User: The target is antibiotic biosynthesis monooxygenase from Planosporangium mesophilum: MTGVTTPTGRDHDLLTIIAALRAKPGKEQQLRQAAEAVVEPTRHEEGCIAYHLHQAIDDPTVFYFYENWAGPEALDAHMKTPHFQNFVATANDLLAGPIDIQRLRRIT

The starting nanobody, numbered sequentially: EVQLVESGGGLVQAGGSLRLSCAASGSIPSIDIMGWYRQAPGKQRVVVASILYGIPLFYSNSVKGRFTISRDNAKNTVYLQMNSLKPEDTAVYYCWLKDSLNRQYWGQGTQVTVSS

The two are predicted to dock like this:
């Protein structure tokens, strides 16, 4: 069980990521499998507050990661992990285009 | 404000190599992702390759195995090493960057022409 503090003062320093992935037609299940495999190792990283994989309800080729990180240093460390690098290597042949990454600051 | 300056384009014979460079300068809060797009005559601008924090994220199928994207984080410079060039690679190549505020920036483009 992570020791995530209640939302006081630190909510404004939280780094939220929404990453959108689009699979090539016919590669949806393979992309889902690769993306699922990165979730558990990522949740064990110091500085990972939330890490959730979603599939769009109306488009089975589209997936989203919703992520909360303690700060940009935690995200940088995540990008250097073997599990993230393995995911990127696997996903290149499965993606229809580049991953779209949005960085957000939570307001509420 | 971020400014992108491409270099390294030119005319080359099929089978040859070119190395494109793109330097990012200006007031950069942080660089998220960098990459290369290209636009062939009469065609839409399409992604060639992208890189995040020095880790290549994507290569289009038409260039995979022939092109290599890399980044020098100290210089905020992204490179595209283009080997085994084909006439189909003829295009204007654009450097592209997205910053931590989700703003996108494009270079002016550099012409690559591959003669058969």
């Amino acid at each position: 069980m992570t020791g995530v503090t209640t939302p006081t003062g630190r909510d404004h320093d939280l780094l939220t990521i929404i990453a959108a992935l689009r699979a090539k037609p016919g590669k949806e299940q393979q992309l889902r499998q690769a993306a699922e495999a990165v979730v558990e190792p990522t949740r064990h990283e110091e500085g990972c507050i939330a890490y959730h994989l979603h599939q769009a309800i109306d488009d089975p080729t589209v997936f989203y990661f919703y992520e909360n990180w303690a700060g940009p240093e935690a995200l940088d460390a995540h990008m250097k992990t073997p599990h993230f690098q393995n995911f990127v290597a696997t996903a290149n042949d499965l993606l229809a285009g580049p991953i779209d990454i949005q960085r957000l600051r939570r307001i509420t | 404000e971020v400014q992108l300056v491409e270099s390294g384009g030119g005319l080359v014979q099929a089978g040859g190599s070119l190395r494109l460079s793109c330097a990012a300068s200006g007031s950069i809060p942080s660089i998220d992702i960098m990459g290369w797009y290209r636009q062939a005559p009469g065609k839409q601008r399409v992604v060639v390759a992208s890189i995040l924090y020095g880790i290549p994220l994507f290569y289009s199928n038409s260039v995979k195995g022939r092109f290599t994207i890399s980044r020098d984080n100290a210089k905020n410079t992204v490179y595209l090493q283009m080997n085994s060039l084909k006439p189909e690679d003829t295009a204007v190549y654009y450097c592209w960057l997205k910053d931590s505020l989700n703003r996108q920036y494009w270079g002016q483009g550099t012409q690559v022409t591959v003669s058969s």

Expert: All structures here are predicted, and the binding outcomes are computed from them, not measured.

User: The binder's F58, in CDR2, rests against target loop residues A96, G97 and P98. Is F58W a good or bad idea for binding?

Expert: A good idea: predicted affinity rises. W58 keeps those contacts, reaches the target's N92 and L95, and hydrogen-bonds to the L95 backbone. Its broader ring and NH donor probably both help. This mutant becomes the current lead.

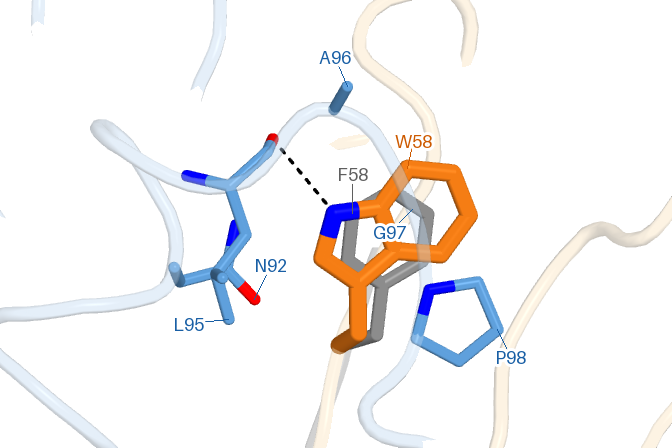
F58W beside target N92 and L95–P98, with the old side chain gray, the new one orange and target residues blue. These views use one predicted model apiece and draw its polar contacts as dashes; the text follows the consensus of the predictions, so the two can differ.

User: I55, in CDR2, only grazes the target's M79, F84, Q85 and V88. How does I55V affect binding?

Expert: Predicted binding hardly moves. V55 settles against M79, and the lost carbon apparently contributes little. The lead keeps I55.

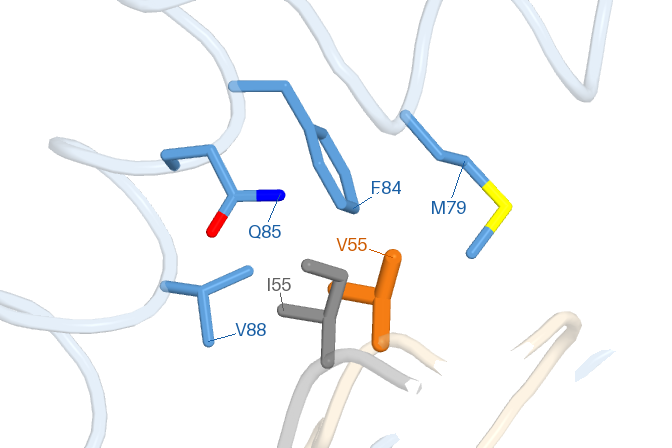
I55V near target M79, F84, Q85 and V88.

User: N102, in CDR3, hydrogen-bonds to the target's R103 backbone. Is binding gained or reduced with N102H?

Expert: Neither, in the prediction. H102 touches and hydrogen-bonds to target Q102 instead, while binder S100 loses contact with R103. One polar interaction seems to replace another, and N102 stays.

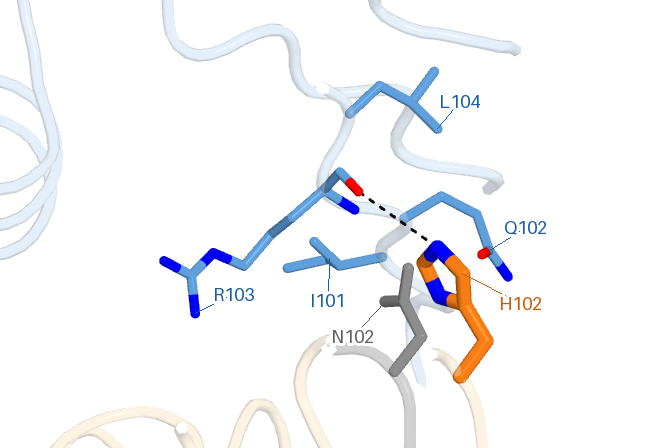
N102H beside target I101–L104.

User: W58 covers the target's N92 and L95–P98. Is it correct that W58L outperforms the current lead?

Expert: Incorrect; it is predicted to bind far worse. The complex can't be modelled reliably, so its contacts are unknown. Leucine may be too small to replace an aromatic face on this loop. W58 stays.

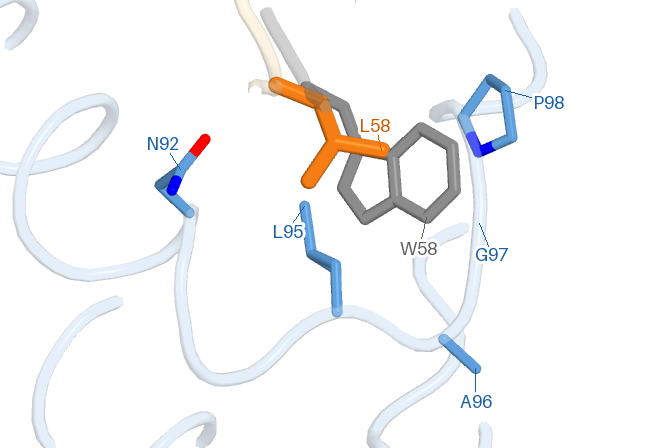
W58L with target N92 and L95–P98.

User: L57, in CDR2, touches the target's V88. Good idea or bad to try L57F?

Expert: Good, with a large predicted gain. F57 contacts target V88, A91, L95 and I99, likely filling a hydrophobic patch that leucine only borders. Other contacts shift too: binder I33 meets target D100, S50 meets P98, L52 moves from M79 to I99, and W58 loses its nonpolar contact with L95. The current lead now carries F58W and L57F.

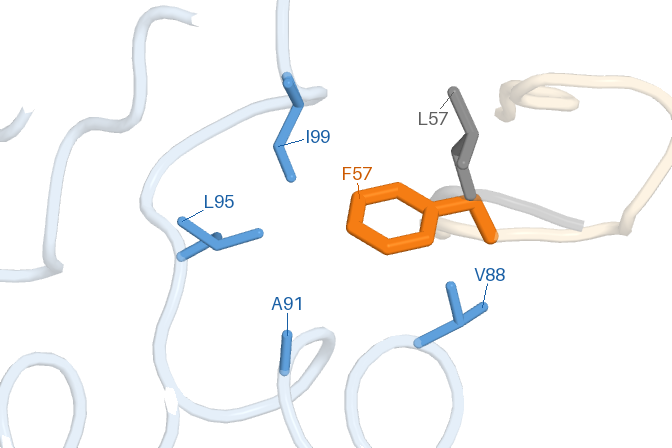
L57F among target V88, A91, L95 and I99.

User: D32, in CDR1, touches target I101 and forms a salt bridge with R103. What does D32N do to binding?

Expert: It sharply weakens predicted binding. N32 has no consistent partner, and binder I33, L52 and Y53 lose contacts, though L52 regains target M79. Removing the charge that pairs with arginine is the likely cause. D32 stays.

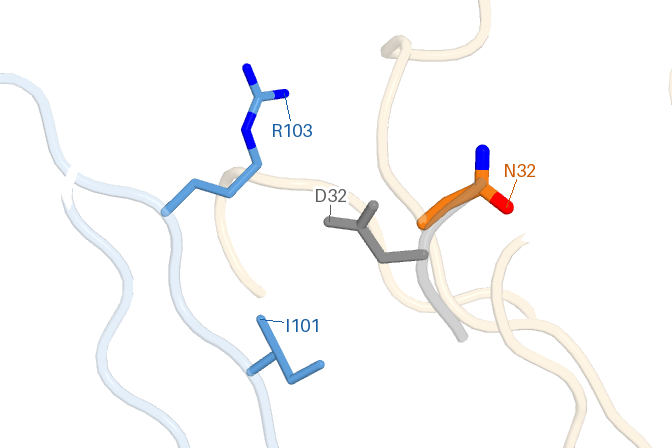
D32N beside target I101 and R103.

User: Y53, in CDR2, lies against the target's L75, M79, F84 and I101. Does Y53F gain or lose binding?

Expert: Neither; predicted binding is about the same. F53 keeps all but F84, suggesting that the ring matters more than the hydroxyl on this hydrophobic surface. The lead retains Y53.

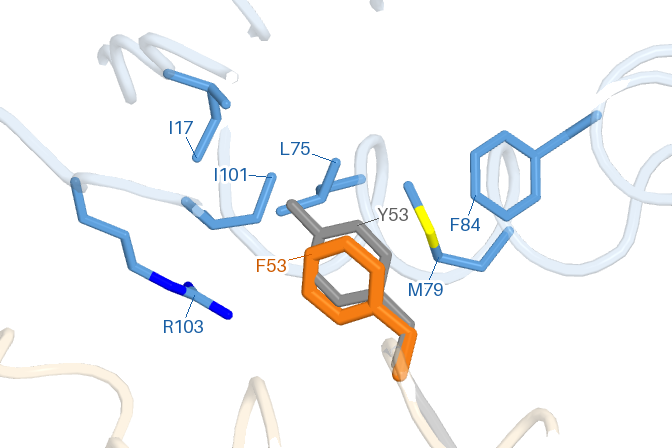
Y53F with target L75, M79, F84 and I101.

User: S50, in CDR2, touches the target's P98. Would S50E beat the current lead?

Expert: No, its predicted binding is far weaker. E50 still touches P98, but binder I33, L52 and Y53 lose target D100, I99 and F84, respectively, while new contacts form with M79 and R103. A longer, charged side chain probably fits poorly against proline and shifts the interface. S50 stays.

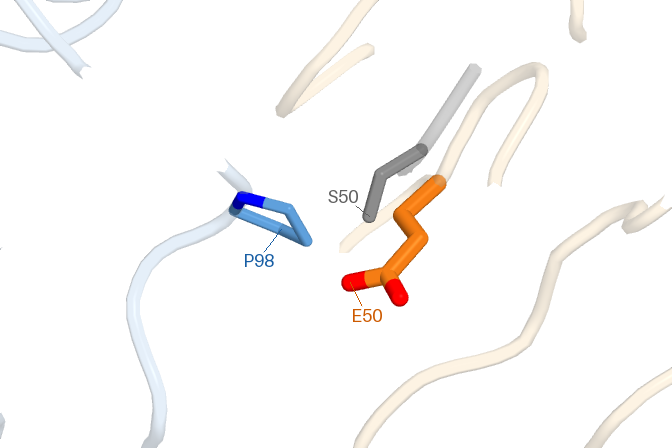
S50E beside target P98.

User: W58 now touches target N92 and A96–P98 and bonds to the L95 backbone. Is W58Y a good idea?

Expert: A bad one; predicted binding drops. Y58 still covers A96–P98 but loses N92, and its hydrogen bond goes to the A96 backbone. Binder I33, S50 and L52 also lose contacts. A smaller ring seems an incomplete substitute, so W58 remains.

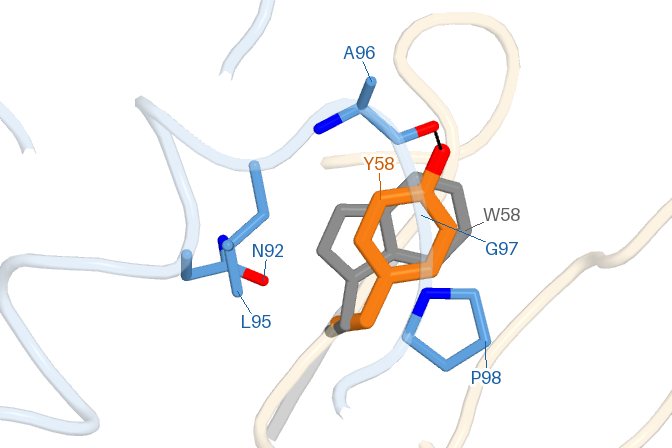
W58Y against target N92 and L95–P98.

User: Binder N102 touches target Q102 and hydrogen-bonds to both it and the R103 backbone. How is binding affected by N102G?

Expert: Negatively, according to the prediction. G102 makes no lasting contact, presumably because it has no side chain to reach the target's strand. N102 is kept.

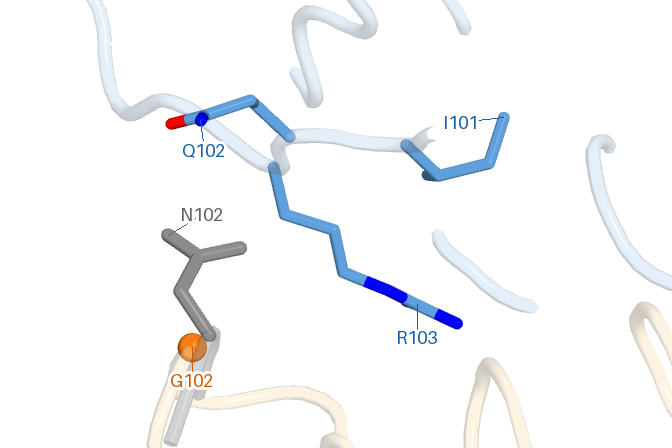
N102G near target I101, Q102 and R103.

User: Y59, in CDR2, hydrogen-bonds through its backbone to target N92. Is binding gained or reduced with Y59P?

Expert: Greatly reduced, as predicted, and no trustworthy bound structure emerges. Proline lacks a backbone NH and restricts the chain, so it may break that bond or displace the binder's F57 and W58. Y59 stays.

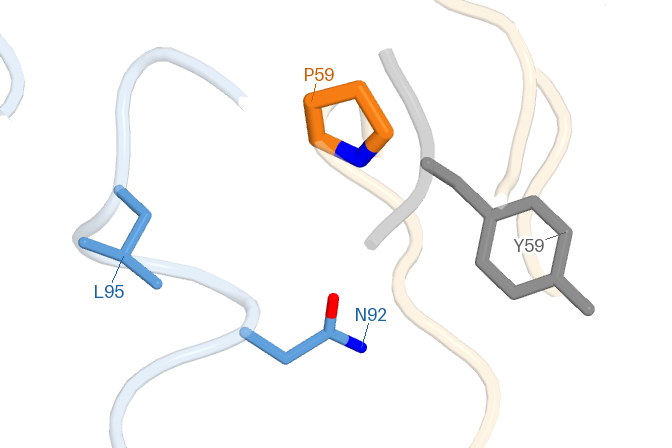
Y59P with target N92 and L95.

User: Back to the binder's D32, which touches target I101 and pairs with R103. Does D32E outperform the current lead?

Expert: No, it underperforms by a wide predicted margin. E32 touches R103 and keeps the salt bridge, but leaves I101. Binder I33 loses target D100 and I101, and L52 loses I99. Charge alone seems insufficient, and the extra length may push neighbors out of place. D32 stays.

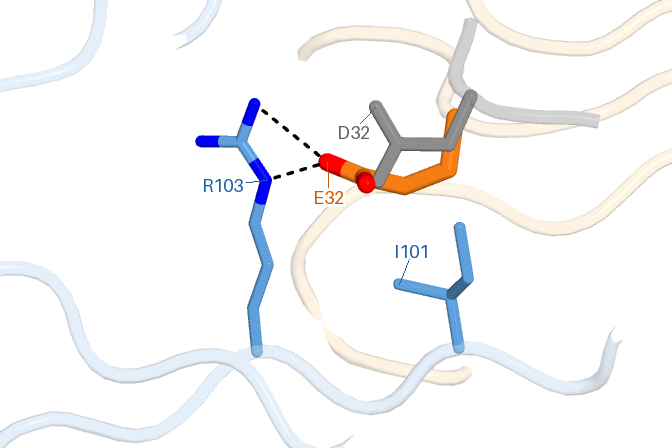
D32E beside target I101 and R103.

User: S100, in CDR3, rests against target R103. S100N: good idea or bad?

Expert: Neither, really; predicted binding holds steady. N100 makes the same contact, so either small polar residue seems to fit. The lead keeps S100.

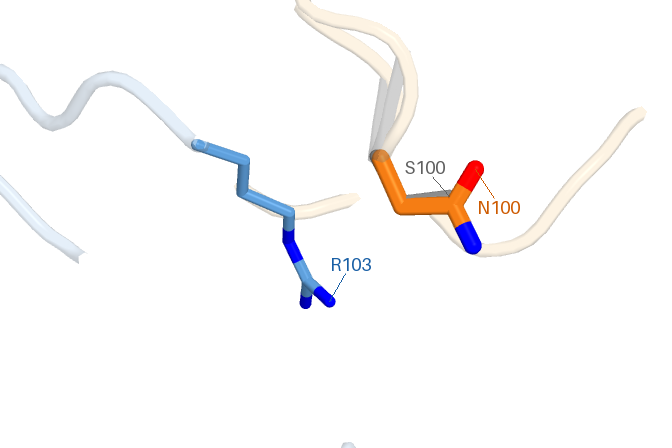
S100N beside target R103.

User: And Y59, with its backbone bond to target N92: how does Y59H affect binding?

Expert: Hardly at all in the model. H59 preserves the bond. Together with the proline result, this suggests that the backbone matters more here than the particular ring. Y59 remains.

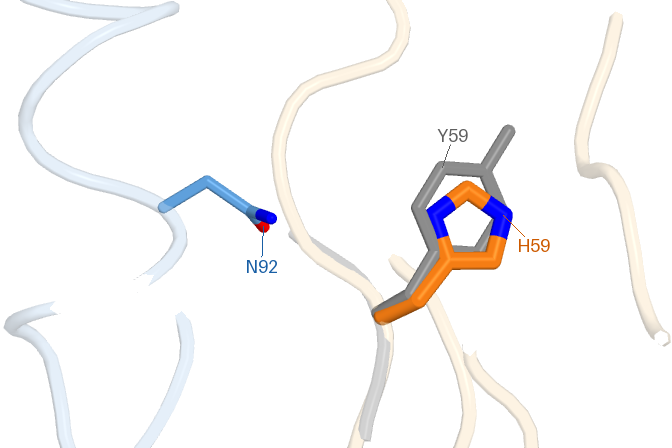
Y59H beside target N92.

User: I33, in CDR1, contacts the target's D100 and I101. Does I33L raise or lower binding?

Expert: It raises predicted binding. L33 touches the same residues, so the contacts don't explain the gain, though leucine's different branching may fit the strand better. I33L joins the current lead.

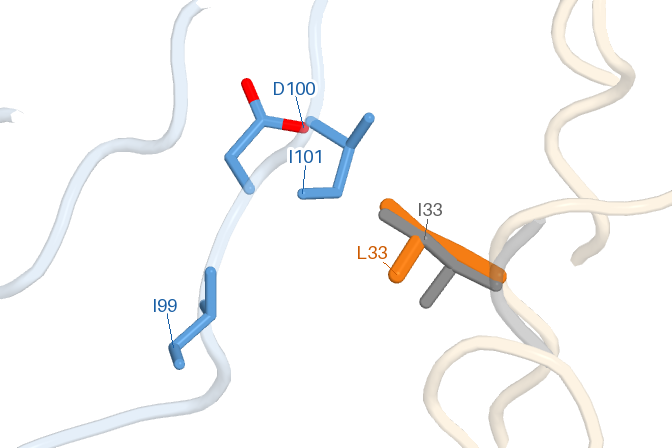
I33L against target I99, D100 and I101.

User: With L33 in place, D32 still forms its salt bridge to target R103. Is it correct that D32N outperforms this lead?

Expert: Incorrect; predicted binding is again far weaker. N32 now touches and hydrogen-bonds to R103, and binder I55 gains target M79. However, Y53 loses target F84 and I101, and framework N61 loses its bond to target K24. A neutral hydrogen bond apparently can't replace the ion pair. D32 stays.

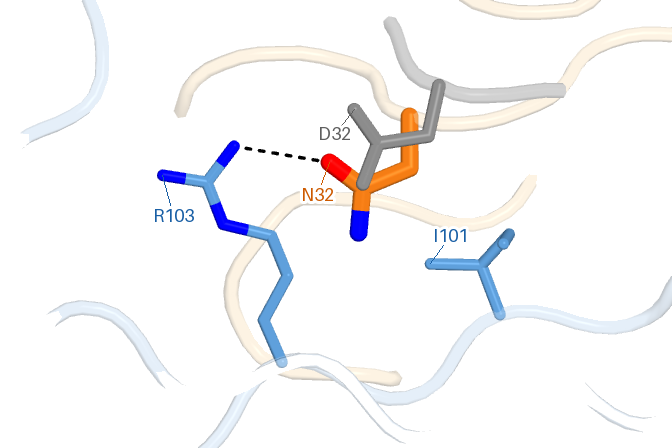
D32N in the L33 background, beside target I101 and R103.

User: Binder N102 touches target Q102 and R103 and bonds to the R103 backbone. Is N102E a good or bad idea?

Expert: Bad; predicted binding falls steeply. E102 keeps the Q102 contact and the backbone bond. Binder L33 and Y53 both lose target I101, and Y53 loses F84, while D32 and I55 add contacts with R103 and M79. Since neutral histidine is tolerated in an earlier lead, glutamate's charge or reach may be what disturbs the fit. N102 stays.

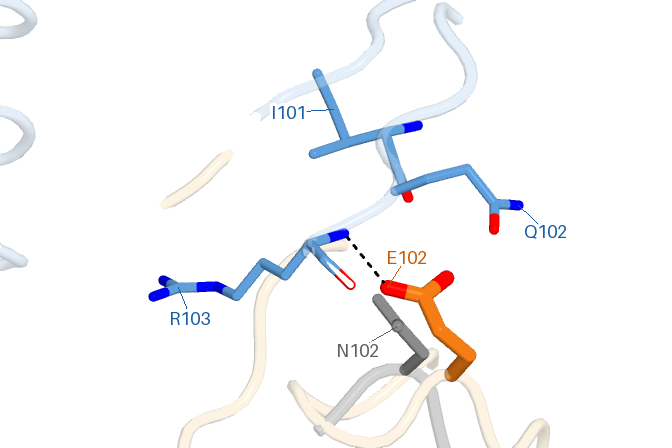
N102E beside target I101, Q102 and R103.

User: Which design is best overall, and what does this target want?

Expert: The best carries I33L, L57F and F58W. Its interface is modelled with confidence, and it is predicted to bind far better than the starting nanobody: EVQLVESGGGLVQAGGSLRLSCAASGSIPSIDLMGWYRQAPGKQRVVVASILYGIPFWYSNSVKGRFTISRDNAKNTVYLQMNSLKPEDTAVYYCWLKDSLNRQYWGQGTQVTVSS

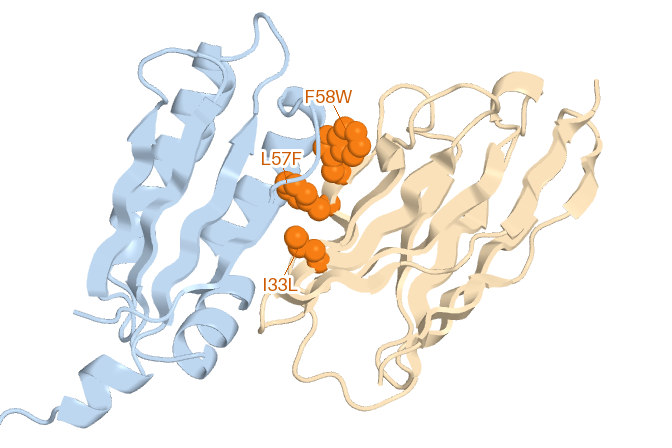
The final complex, with the target pale blue, the binder pale orange and the changed side chains as orange spheres.

The predictions favor an aromatic CDR2: F57 in the target's V88, A91, L95 and I99 patch, W58 across its L95–P98 loop, and tyrosine or phenylalanine at 53 against L75, M79 and I101. Along the target's D100–R103 strand, they favor leucine at binder position 33, specifically aspartate at 32, and a neutral polar side chain at 102. Binder K98 and K64 also form salt bridges with target D100 and D93, though no mutant tests them.

Binder positions 55 and 100 tolerate the conservative mutations tried, and 59 accepts histidine with its backbone bond intact. The predictions argue against smaller side chains at 58, proline at 59, glutamate at 50 or 102, glycine at 102, and neutralizing or lengthening D32.